The target is hemerythrin from Thermanaerothrix, a member of a family of iron-containing helical proteins. The site lies almost entirely on helices, whose surfaces mix acidic and basic side chains with small nonpolar ones.

Target sequence: MFAWSPIYSIGVEQYDEQHKRLFAIAQKLYDAMSAGQGRAVLNEIFDELIEYTRTHFASEEALMVRYAYPDYEAHRLQHEDLTRQVLELRDKYHNGQIALSIPVMNFLKDWLRNHIYESDKRYGQYLNQKGVR

Starting antibody Fv: VH: DVQLQESGPSLVKPSQTLSLTCSVTGDSIRYNSASWIRKFPGNRLEYMGYVRLSGKGIYNPSLKSRISITRDTSKNQYYLDLNSVTTEDTATYYCANRLLEYWGQGTLVTVSA VL: DIVLTQSPATLSVTPGNSVSLSCRASQSIWANLHWYQQKSHESPRLLIKYAAVSESGIPSRFSGSGSGTDFTLSINSVETEDFGMYFCQQDLSDIFTFGGGTKLEIK

Predicted structure:
């Protein structure tokens, strides 16, 4: 479901490693759901995903400022929106309003993939032009 | 405007449990994580651990089974418990947000017989 | 375990001169290195995040550089308010570590 592939590379080693970790945490959530593990286990993995997402976004945003990335504000707003979406999903799941399911996992897959393809690849190309690999 | 403030005893006897509270104002801790840090006499800083959004504590291995970091979202507070203290646990204790961007004022705890 | 080694342990400087403080990591931490100032009876204050990005409200005389294992905090034209302790910190691992600190004192 969330296997890393070279197609997800943005050409910057630090962020490729962070993206691999995001995919690994999301895959762990999928595997635990598929194995029928309980809510406490799923909650912990979901919170791990959210915590690492915030760390990853903070790291990207700092380097956007460092290298004067022209689309910084648009990218930062995308990060805020993605964070809001996953926190709302967590609240619904934690409150028992939804269950983890294949449609929810597909939402998370699209959420990760769209961030990388739509925004981070452009940012990676910009960093490469600045000599960052 | 988020503020953190540590509170608890300033003097603890060896072998007792050190218990501290971090009170948070200006934001809810429901969606936030927090860290505990201490500074020893001699200006060495040690990251003690943090509490995840789930309430699970993640701890420095050097403190292993002696430490517990917890929270109560209804009181908007984080807690530090350090068991079986010795004089080497004498330090100023700080709470901070997860990424250490803003810190409490710190509270000096002396462990002395 | 990511060990951060700061040097020198103490740095004496006359106000108006410039200084550089070193932090070396035991392994590559990319840009996951942050600098703090702590004056007497105060809490640590974040100065520089991600090796080179100034925190809001930090004077421009403070700057950071480096990546990987070797990092530098530079203070141009040191002012009397700058004396105190300086720490580096890494957040690549879940359990953060700090350098041993550099004391900046008046010569």
């Amino acid at each position: 479901m969330f296997a890393w592939s070279p197609i997800y590379s943005i050409g910057v080693e630090q962020y490729d490693e962070q993206h691999k970790r995001l995919f690994a945490i999301a895959q762990k959530l999928y595997d635990a759901m598929s194995a029928g593990q309980g809510r406490a286990v799923l909650n912990e993995i979901f919170d791990e995903l959210i915590e690492y997402t915030r760390t990853h976004f903070a790291s990207e945003e700092a380097l956007m400022v460092r290298y004067a990335y022209p689309d910084y504000e648009a990218h930062r707003l995308q990060h805020e929106d993605l964070t809001r979406q996953v926190l709302e999903l967590r609240d619904k799941y934690h409150n028992g309003q939804i269950a983890l399911s294949i449609p929810v996992m597909n939402f998370l897959k699209d959420w990760l993939r769209n961030h990388i393809y739509e925004s981070d690849k452009r940012y990676g190309q910009y960093l490469n032009q600045k000599g960052v690999r | 405007d988020v503020q953190l403030q540590e509170s608890g005893p300033s003097l603890v006897k060896p072998s007792q449990t050190l218990s501290l509270t971090c009170s948070v104002t200006g934001d809810s801790i429901r969606y936030n994580s927090a860290s505990w840090i201490r500074k020893f006499p001699g200006n060495r800083l040690e990251y003690m651990g943090y509490v995840r959004l789930s309430g699970k504590g993640i701890y420095n291995p050097s403190l292993k089974s002696r430490i517990s970091i917890t929270r109560d979202t209804s009181k908007n507070q984080y807690y530090l418990d350090l068991n079986s203290v010795t004089t080497e646990d004498t330090a100023t204790y700080y709470c901070a947000n997860r990424l250490l961007e803003y810190w409490g004022q710190g509270t000096l705890v002396t462990v002395s017989a | 375990d990511i060990v951060l080694t700061q040097s020198p342990a103490t740095l004496s400087v006359t106000p108006g001169n410039s200084v550089s403080l070193s932090c070396r990591a035991s392994q590559s931490i990319w840009a996951n290195l942050h600098w703090y100032q702590q004056k007497s009876h105060e809490s640590p204050r974040l100065l520089i995040k991600y090796a080179a990005v100034s925190e809001s409200g930090i004077p421009s005389r403070f700057s950071g550089s480096g990546s990987g294992t070797d990092f530098t905090l530079s203070i141009n034209s040191v002012e009397t308010e700058d004396f105190g302790m300086y720490f580096c910190q890494q957040d690549l691992s879940d359990i953060f570590t700090f350098g041993g600190g550099t004391k900046l004192e008046i010569k």

Everything said here about binding, structures and outcomes alike, comes from computational prediction rather than measurement. Antibody residues are marked heavy or light and numbered sequentially along each chain. Each round makes one substitution in the incumbent, the best design so far.

## Round 1: light Y50V

What happens when light Y50, in CDR-L2, becomes valine?

The variant is predicted to bind worse. The tyrosine lies against target A58, S59 and A62, whereas with valine the complex cannot be modelled reliably. A short, branched side chain probably cannot cover this stretch of helix. The starting design stays.

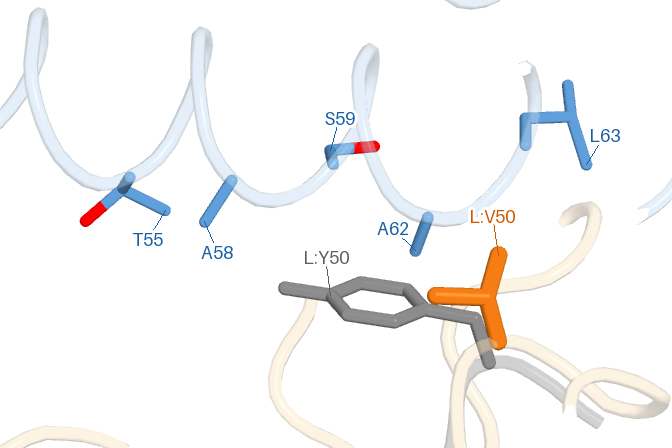
Light Y50V near target A58, S59 and A62, with the old side chain gray, the new one orange and target residues blue. In every panel, a dashed line is a polar contact in that particular model; some don't hold up in repeat predictions, and the text doesn't count them.

## Round 2: heavy S54T

How does threonine fare in place of heavy S54, in CDR-H2?

Predicted binding is worse, so serine remains. It has a backbone hydrogen bond with target D47, while threonine yields no dependable binding arrangement. The hydroxyl is retained, which suggests that the extra methyl is the trouble.

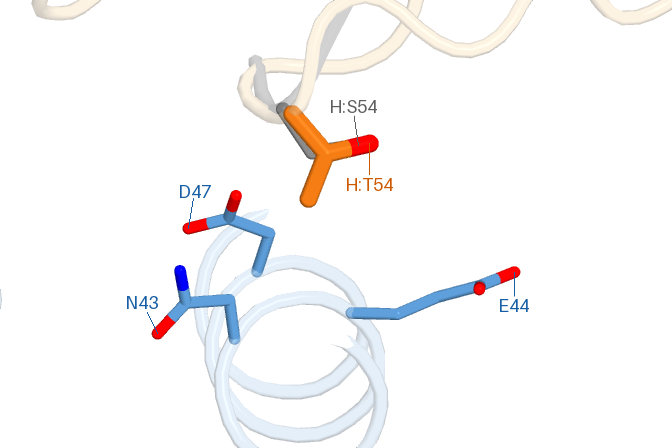
Heavy S54T beside target N43, E44 and D47.

## Round 3: heavy S54N

And asparagine at the same position?

It too is predicted to bind worse and is dropped. The serine's link to target D47 gives way to an uncertain placement of the antibody. Asparagine can also form hydrogen bonds, so size may matter more here than polarity.

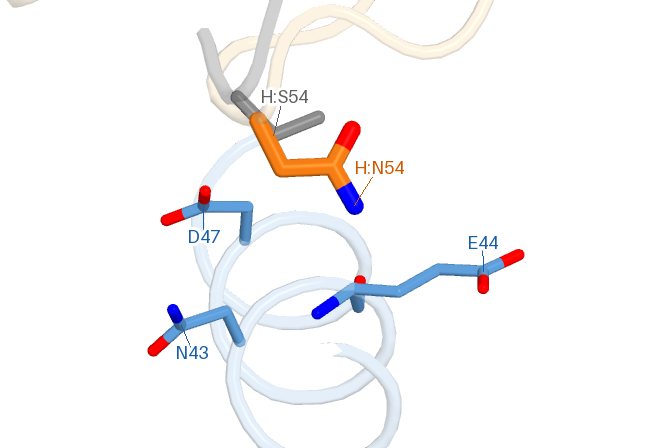
Heavy S54N with target N43, E44 and D47.

## Round 4: heavy S54G

What if glycine removes that side chain altogether?

The design is predicted to bind far better and becomes the incumbent. Glycine gives up the backbone hydrogen bond and only grazes target D47 and R90, but the surrounding contacts change. Heavy Y50 now rests against target E51 and hydrogen-bonds to it, heavy L53 leaves E51 for target R90, and heavy R30 no longer sits close to R90's like charge. Glycine's small size or backbone freedom probably allows this arrangement, consistent with the setbacks from larger residues.

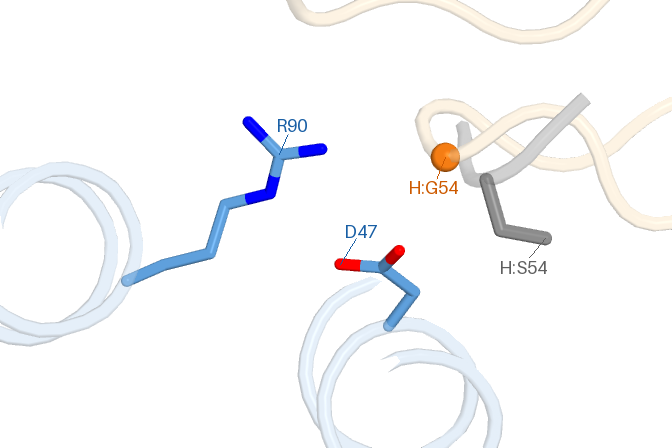
Heavy S54G near target D47 and R90.

## Round 5: light A52Y

What does tyrosine do in place of light A52, in CDR-L2?

It is predicted to bind worse, and alanine is kept. Either residue leans on target R66, so the ring finds no new partner. Meanwhile heavy G54 gains a backbone hydrogen bond to target D47 and heavy L53 loses target R90. The added bulk may nudge the antibody partway back toward its earlier seating.

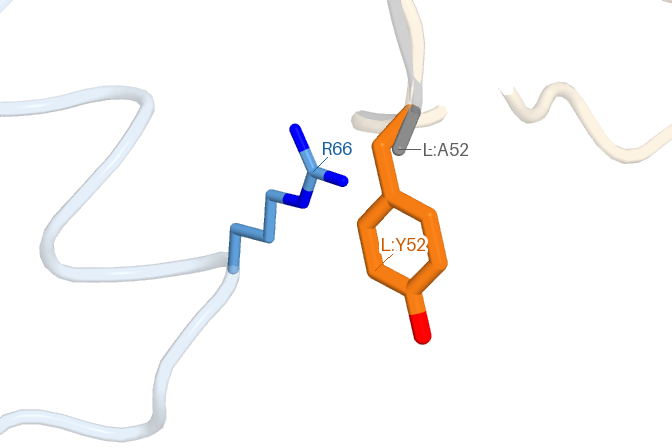
Light A52Y next to target R66.

## Round 6: light V53W

How does the design respond to tryptophan at neighboring light V53?

Modelled binding is far worse, so valine stays. Valine touches target A62 and R66; tryptophan keeps A62 but trades R66 for E61 and V65. Heavy S33 and G54 gain hydrogen bonds, yet heavy L53 loses target R90 and heavy R30 approaches that like charge again. The large ring seems to shift the whole interface unfavorably.

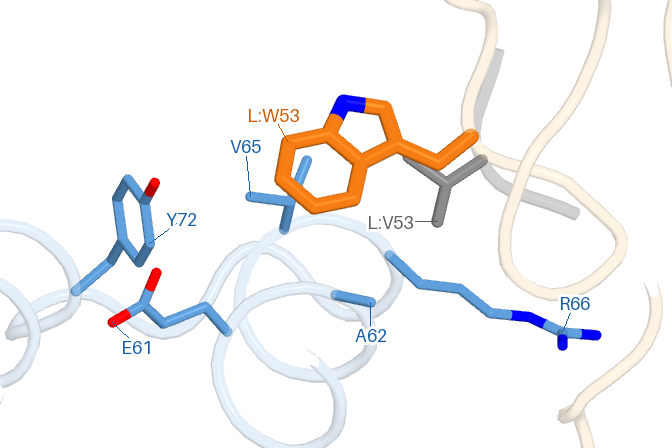
Light V53W among target E61, A62, V65 and R66.

## Round 7: heavy G54R

What follows when heavy G54 becomes arginine?

This variant is predicted to bind far worse, and glycine is retained. Where glycine skims target D47 and R90, arginine leaves no trustworthy model of the complex. Repulsion from R90 could contribute, but limited room better explains all the residues tried here.

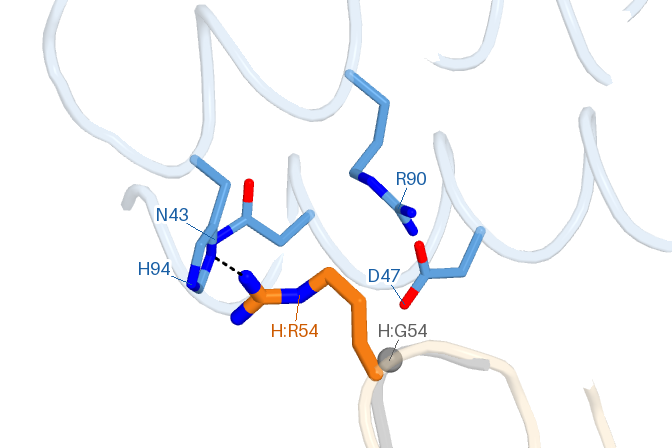
Heavy G54R with target N43, D47, R90 and H94.

## Round 8: light A31F

In CDR-L1, how does phenylalanine compare with light A31?

It is predicted to bind better and is carried forward. Alanine scarcely reaches target Q14 and R66, while the ring settles against target L63, R66 and V132. It plausibly covers nonpolar surface that alanine leaves exposed, including the hydrocarbon stem of R66.

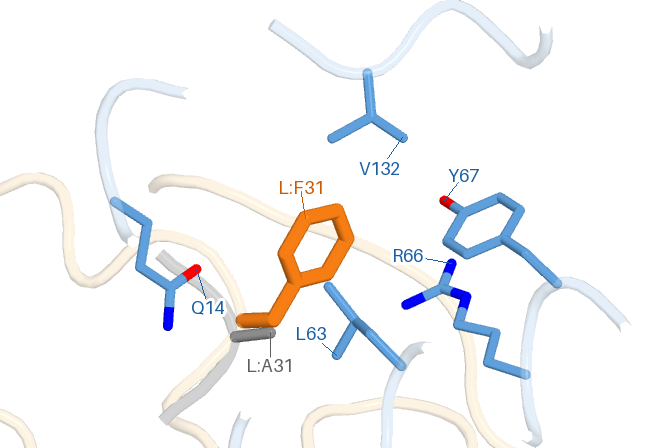
Light A31F near target Q14, L63, R66, Y67 and V132.

## Round 9: light Y50M

What comes of putting methionine at light Y50?

Binding is expected to be worse, so tyrosine stays. Both residues contact target S59 and A62, and light F31 even gains a backbone hydrogen bond to target Q14. The contacts therefore do not explain the decline. Together with the valine result, it suggests that a flat ring suits this surface better than an aliphatic chain.

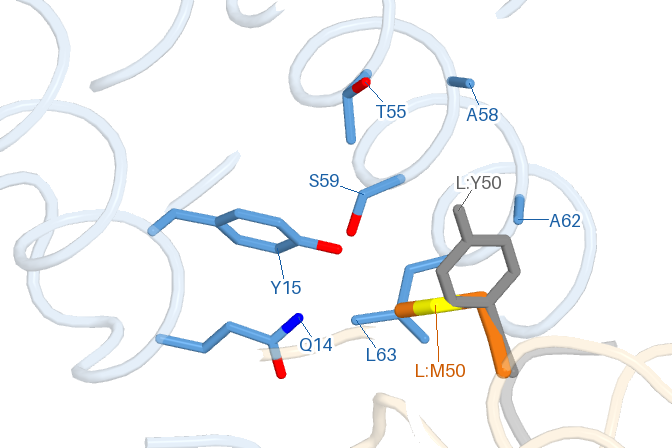
Light Y50M with target Q14, A58, S59 and A62.

## Round 10: light A51T

Where does threonine at light A51, in CDR-L2, leave the design?

It is predicted to bind about the same, and the incumbent stands. Both residues merely brush target R66, although heavy L53 picks up contact with target E51. This position appears peripheral enough to tolerate a modest change.

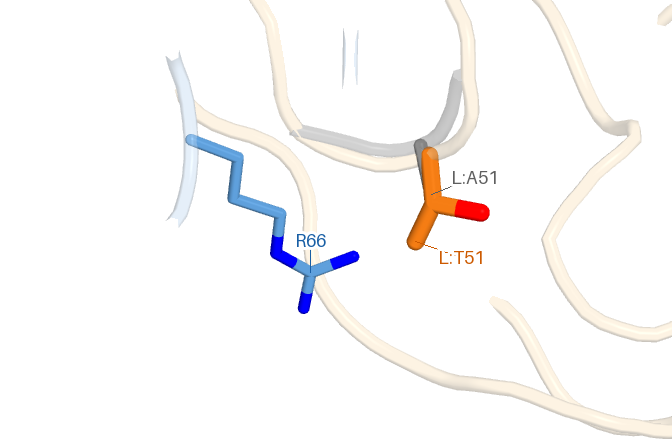
Light A51T beside target R66.

## Round 11: light F31D

What is the effect of replacing light F31 with aspartate?

The result is worse predicted binding, so phenylalanine remains. Aspartate keeps target L63 and hydrogen-bonds to target Q14, but loses the ring's contacts with R66 and V132 and forms no salt bridge. An unpaired charge against a leucine may cost more than the hydrogen bond returns.

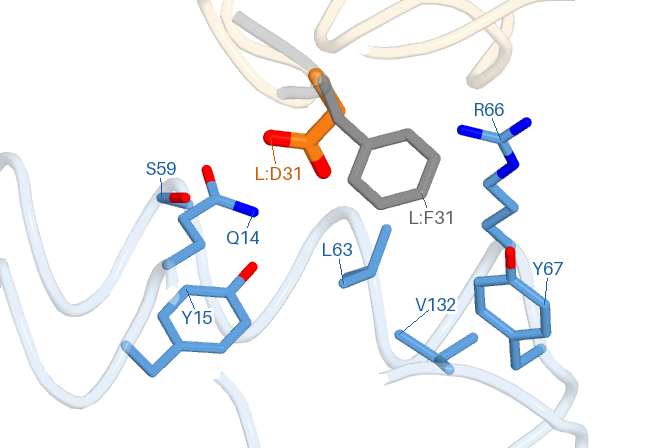
Light F31D among target Q14, L63, R66 and V132.

## Round 12: heavy L53R

How does arginine perform in place of heavy L53, in CDR-H2?

It is predicted to bind far worse and is discarded. Leucine lies against target D47 and R90. Arginine touches target D47 and I50 but brings its charge near target R54. Heavy R52 gains contact with D47, while heavy R30 loses its salt bridge to target D91 and heavy Y31 parts from target L87. Repulsion and the broken salt bridge are the likely costs.

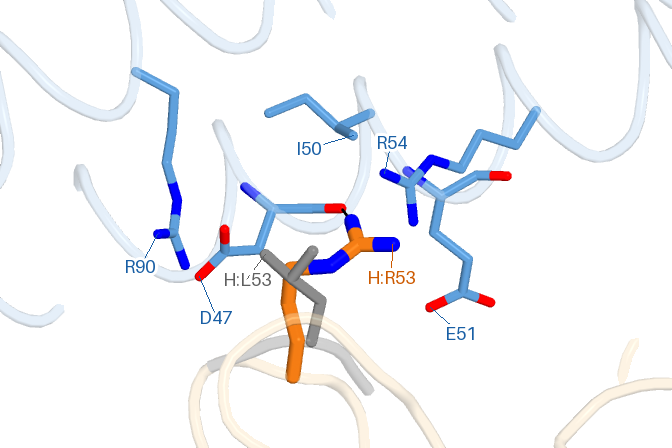
Heavy L53R with target D47, I50, R54 and R90.

## Round 13: heavy L99R

What about the same exchange at heavy L99, in CDR-H3?

Here the design is predicted to bind better, making it the new incumbent. Leucine hardly meets target A58, whereas arginine rests against it, though heavy Y31 loses contact with target L87. No new salt bridge appears, so the benefit may come from arginine's longer reach.

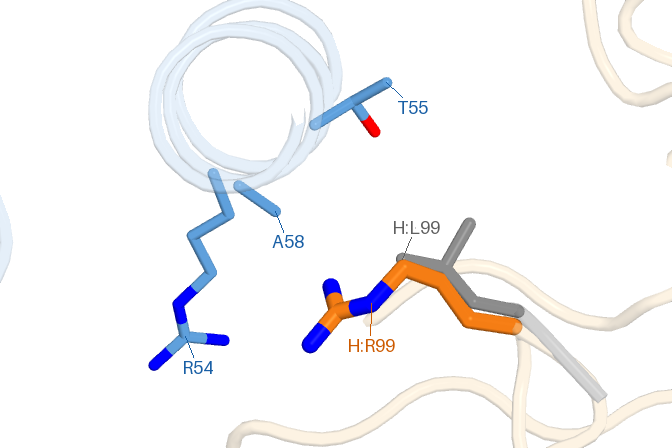
Heavy L99R near target R54, T55 and A58.

## Round 14: light W30Y

What changes when tyrosine replaces light W30, in CDR-L1?

Predicted binding is essentially unchanged, and tryptophan is kept. It spans target E13, Q14 and E17. Tyrosine loses E17 but adds a hydrogen bond to E13, while light V53 slips off target A62. The gains and losses seem to cancel.

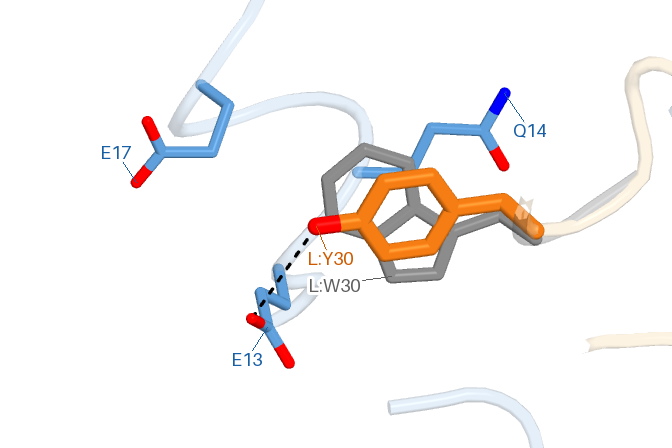
Light W30Y beside target E13, Q14 and E17.

## Round 15: heavy Y50I

How does isoleucine compare with heavy Y50, in CDR-H2?

It is predicted to bind far worse, so the incumbent holds. Tyrosine both touches and hydrogen-bonds to target E51; isoleucine makes no lasting target contact, and heavy R52 loses target E48. Heavy L53 regains its backbone hydrogen bond to E51 and heavy Y31 returns to target L87, evidently without compensating. Tyrosine's length and hydroxyl probably both matter.

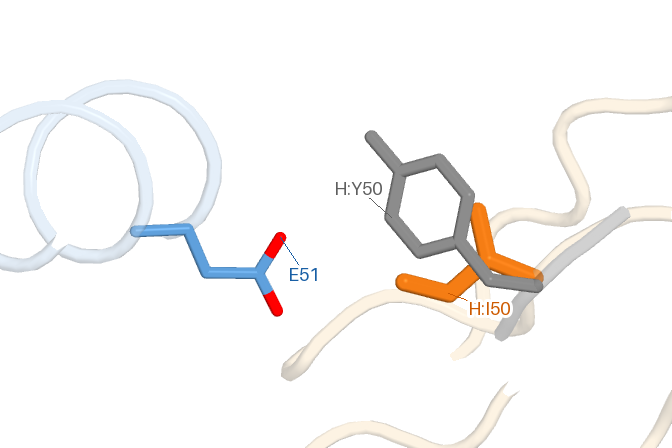
Heavy Y50I next to target E51.

## Round 16: heavy R99D

What does reversing the charge at heavy R99 do?

With aspartate, the design is predicted to bind worse, and arginine stays. Its contact with target A58 disappears with nothing in its place. Since the shorter leucine also trails arginine, reach is a consistent explanation, though charge may contribute.

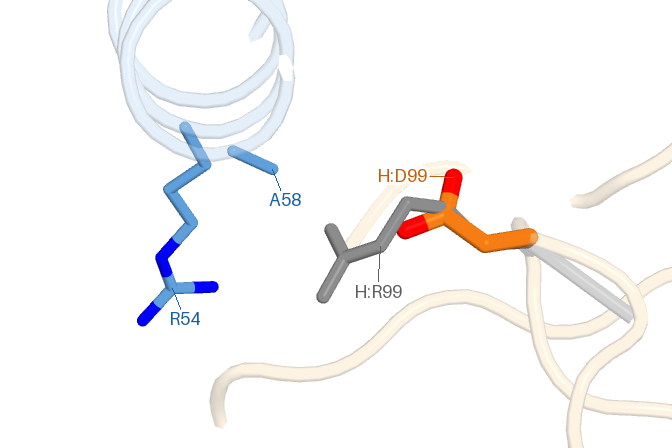
Heavy R99D with target R54 and A58.

## Round 17: light F31T

How does threonine do at light F31?

Computed binding is about level, leaving the incumbent in place. Phenylalanine now contacts target L63, R66 and Y67, while threonine touches L63 and hydrogen-bonds to target Q14. A ring is thus apparently optional. Aspartate makes the same contacts as threonine yet fares worse, which points to its charge as the liability.

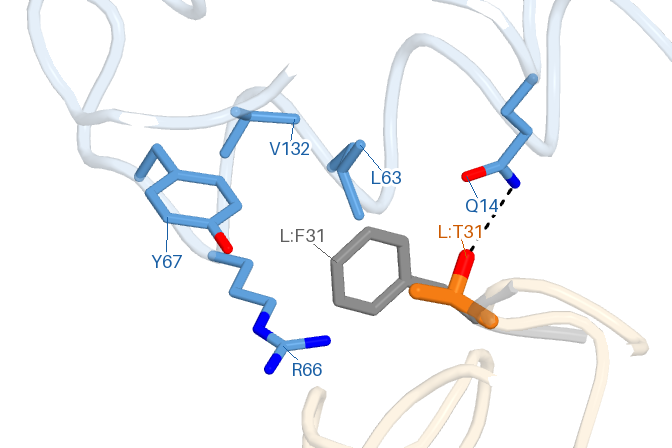
Light F31T among target Q14, L63, R66 and Y67.

## The resulting design

The best design carries heavy S54G, heavy L99R and light A31F. It is predicted to bind far better than the starting antibody, and its interface is modelled with confidence.

Final sequences: VH: DVQLQESGPSLVKPSQTLSLTCSVTGDSIRYNSASWIRKFPGNRLEYMGYVRLGGKGIYNPSLKSRISITRDTSKNQYYLDLNSVTTEDTATYYCANRRLEYWGQGTLVTVSA VL: DIVLTQSPATLSVTPGNSVSLSCRASQSIWFNLHWYQQKSHESPRLLIKYAAVSESGIPSRFSGSGSGTDFTLSINSVETEDFGMYFCQQDLSDIFTFGGGTKLEIK

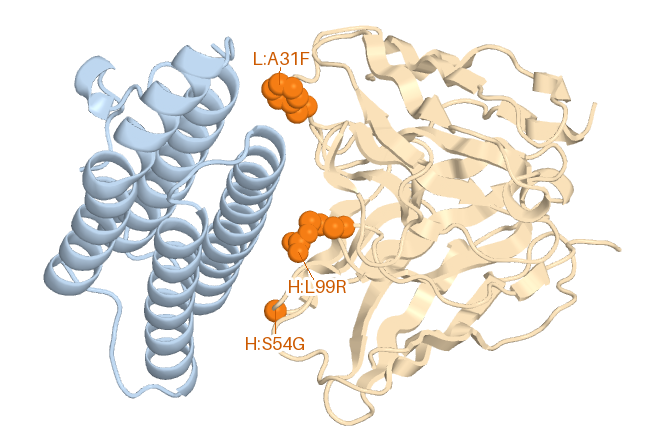
The whole complex, with the target pale blue, the antibody pale orange and side chains that differ from the start as orange spheres.

## What this target wants

On the heavy chain, the predictions favor a tyrosine at 50 that hydrogen-bonds to target E51, leucine at 53 against target D47 and R90, glycine at 54, and a long arginine at 99 reaching target A58. Heavy R30, R52 and K56 form salt bridges with target D91, E51 and E44 respectively, as light D94 does with target R21, though no substitution tests these.

On the light chain, they favor an aromatic residue at 30 over target E13 and Q14, tyrosine at 50 over target S59 and A62, and an uncharged residue at 31 that reaches target L63. Light 52 and 53 are best kept small beside target R66.

They disfavor side chains at heavy 54, large rings at light 52 and 53, aliphatic replacements for either Y50, arginine at heavy 53, and aspartate at light 31 or heavy 99.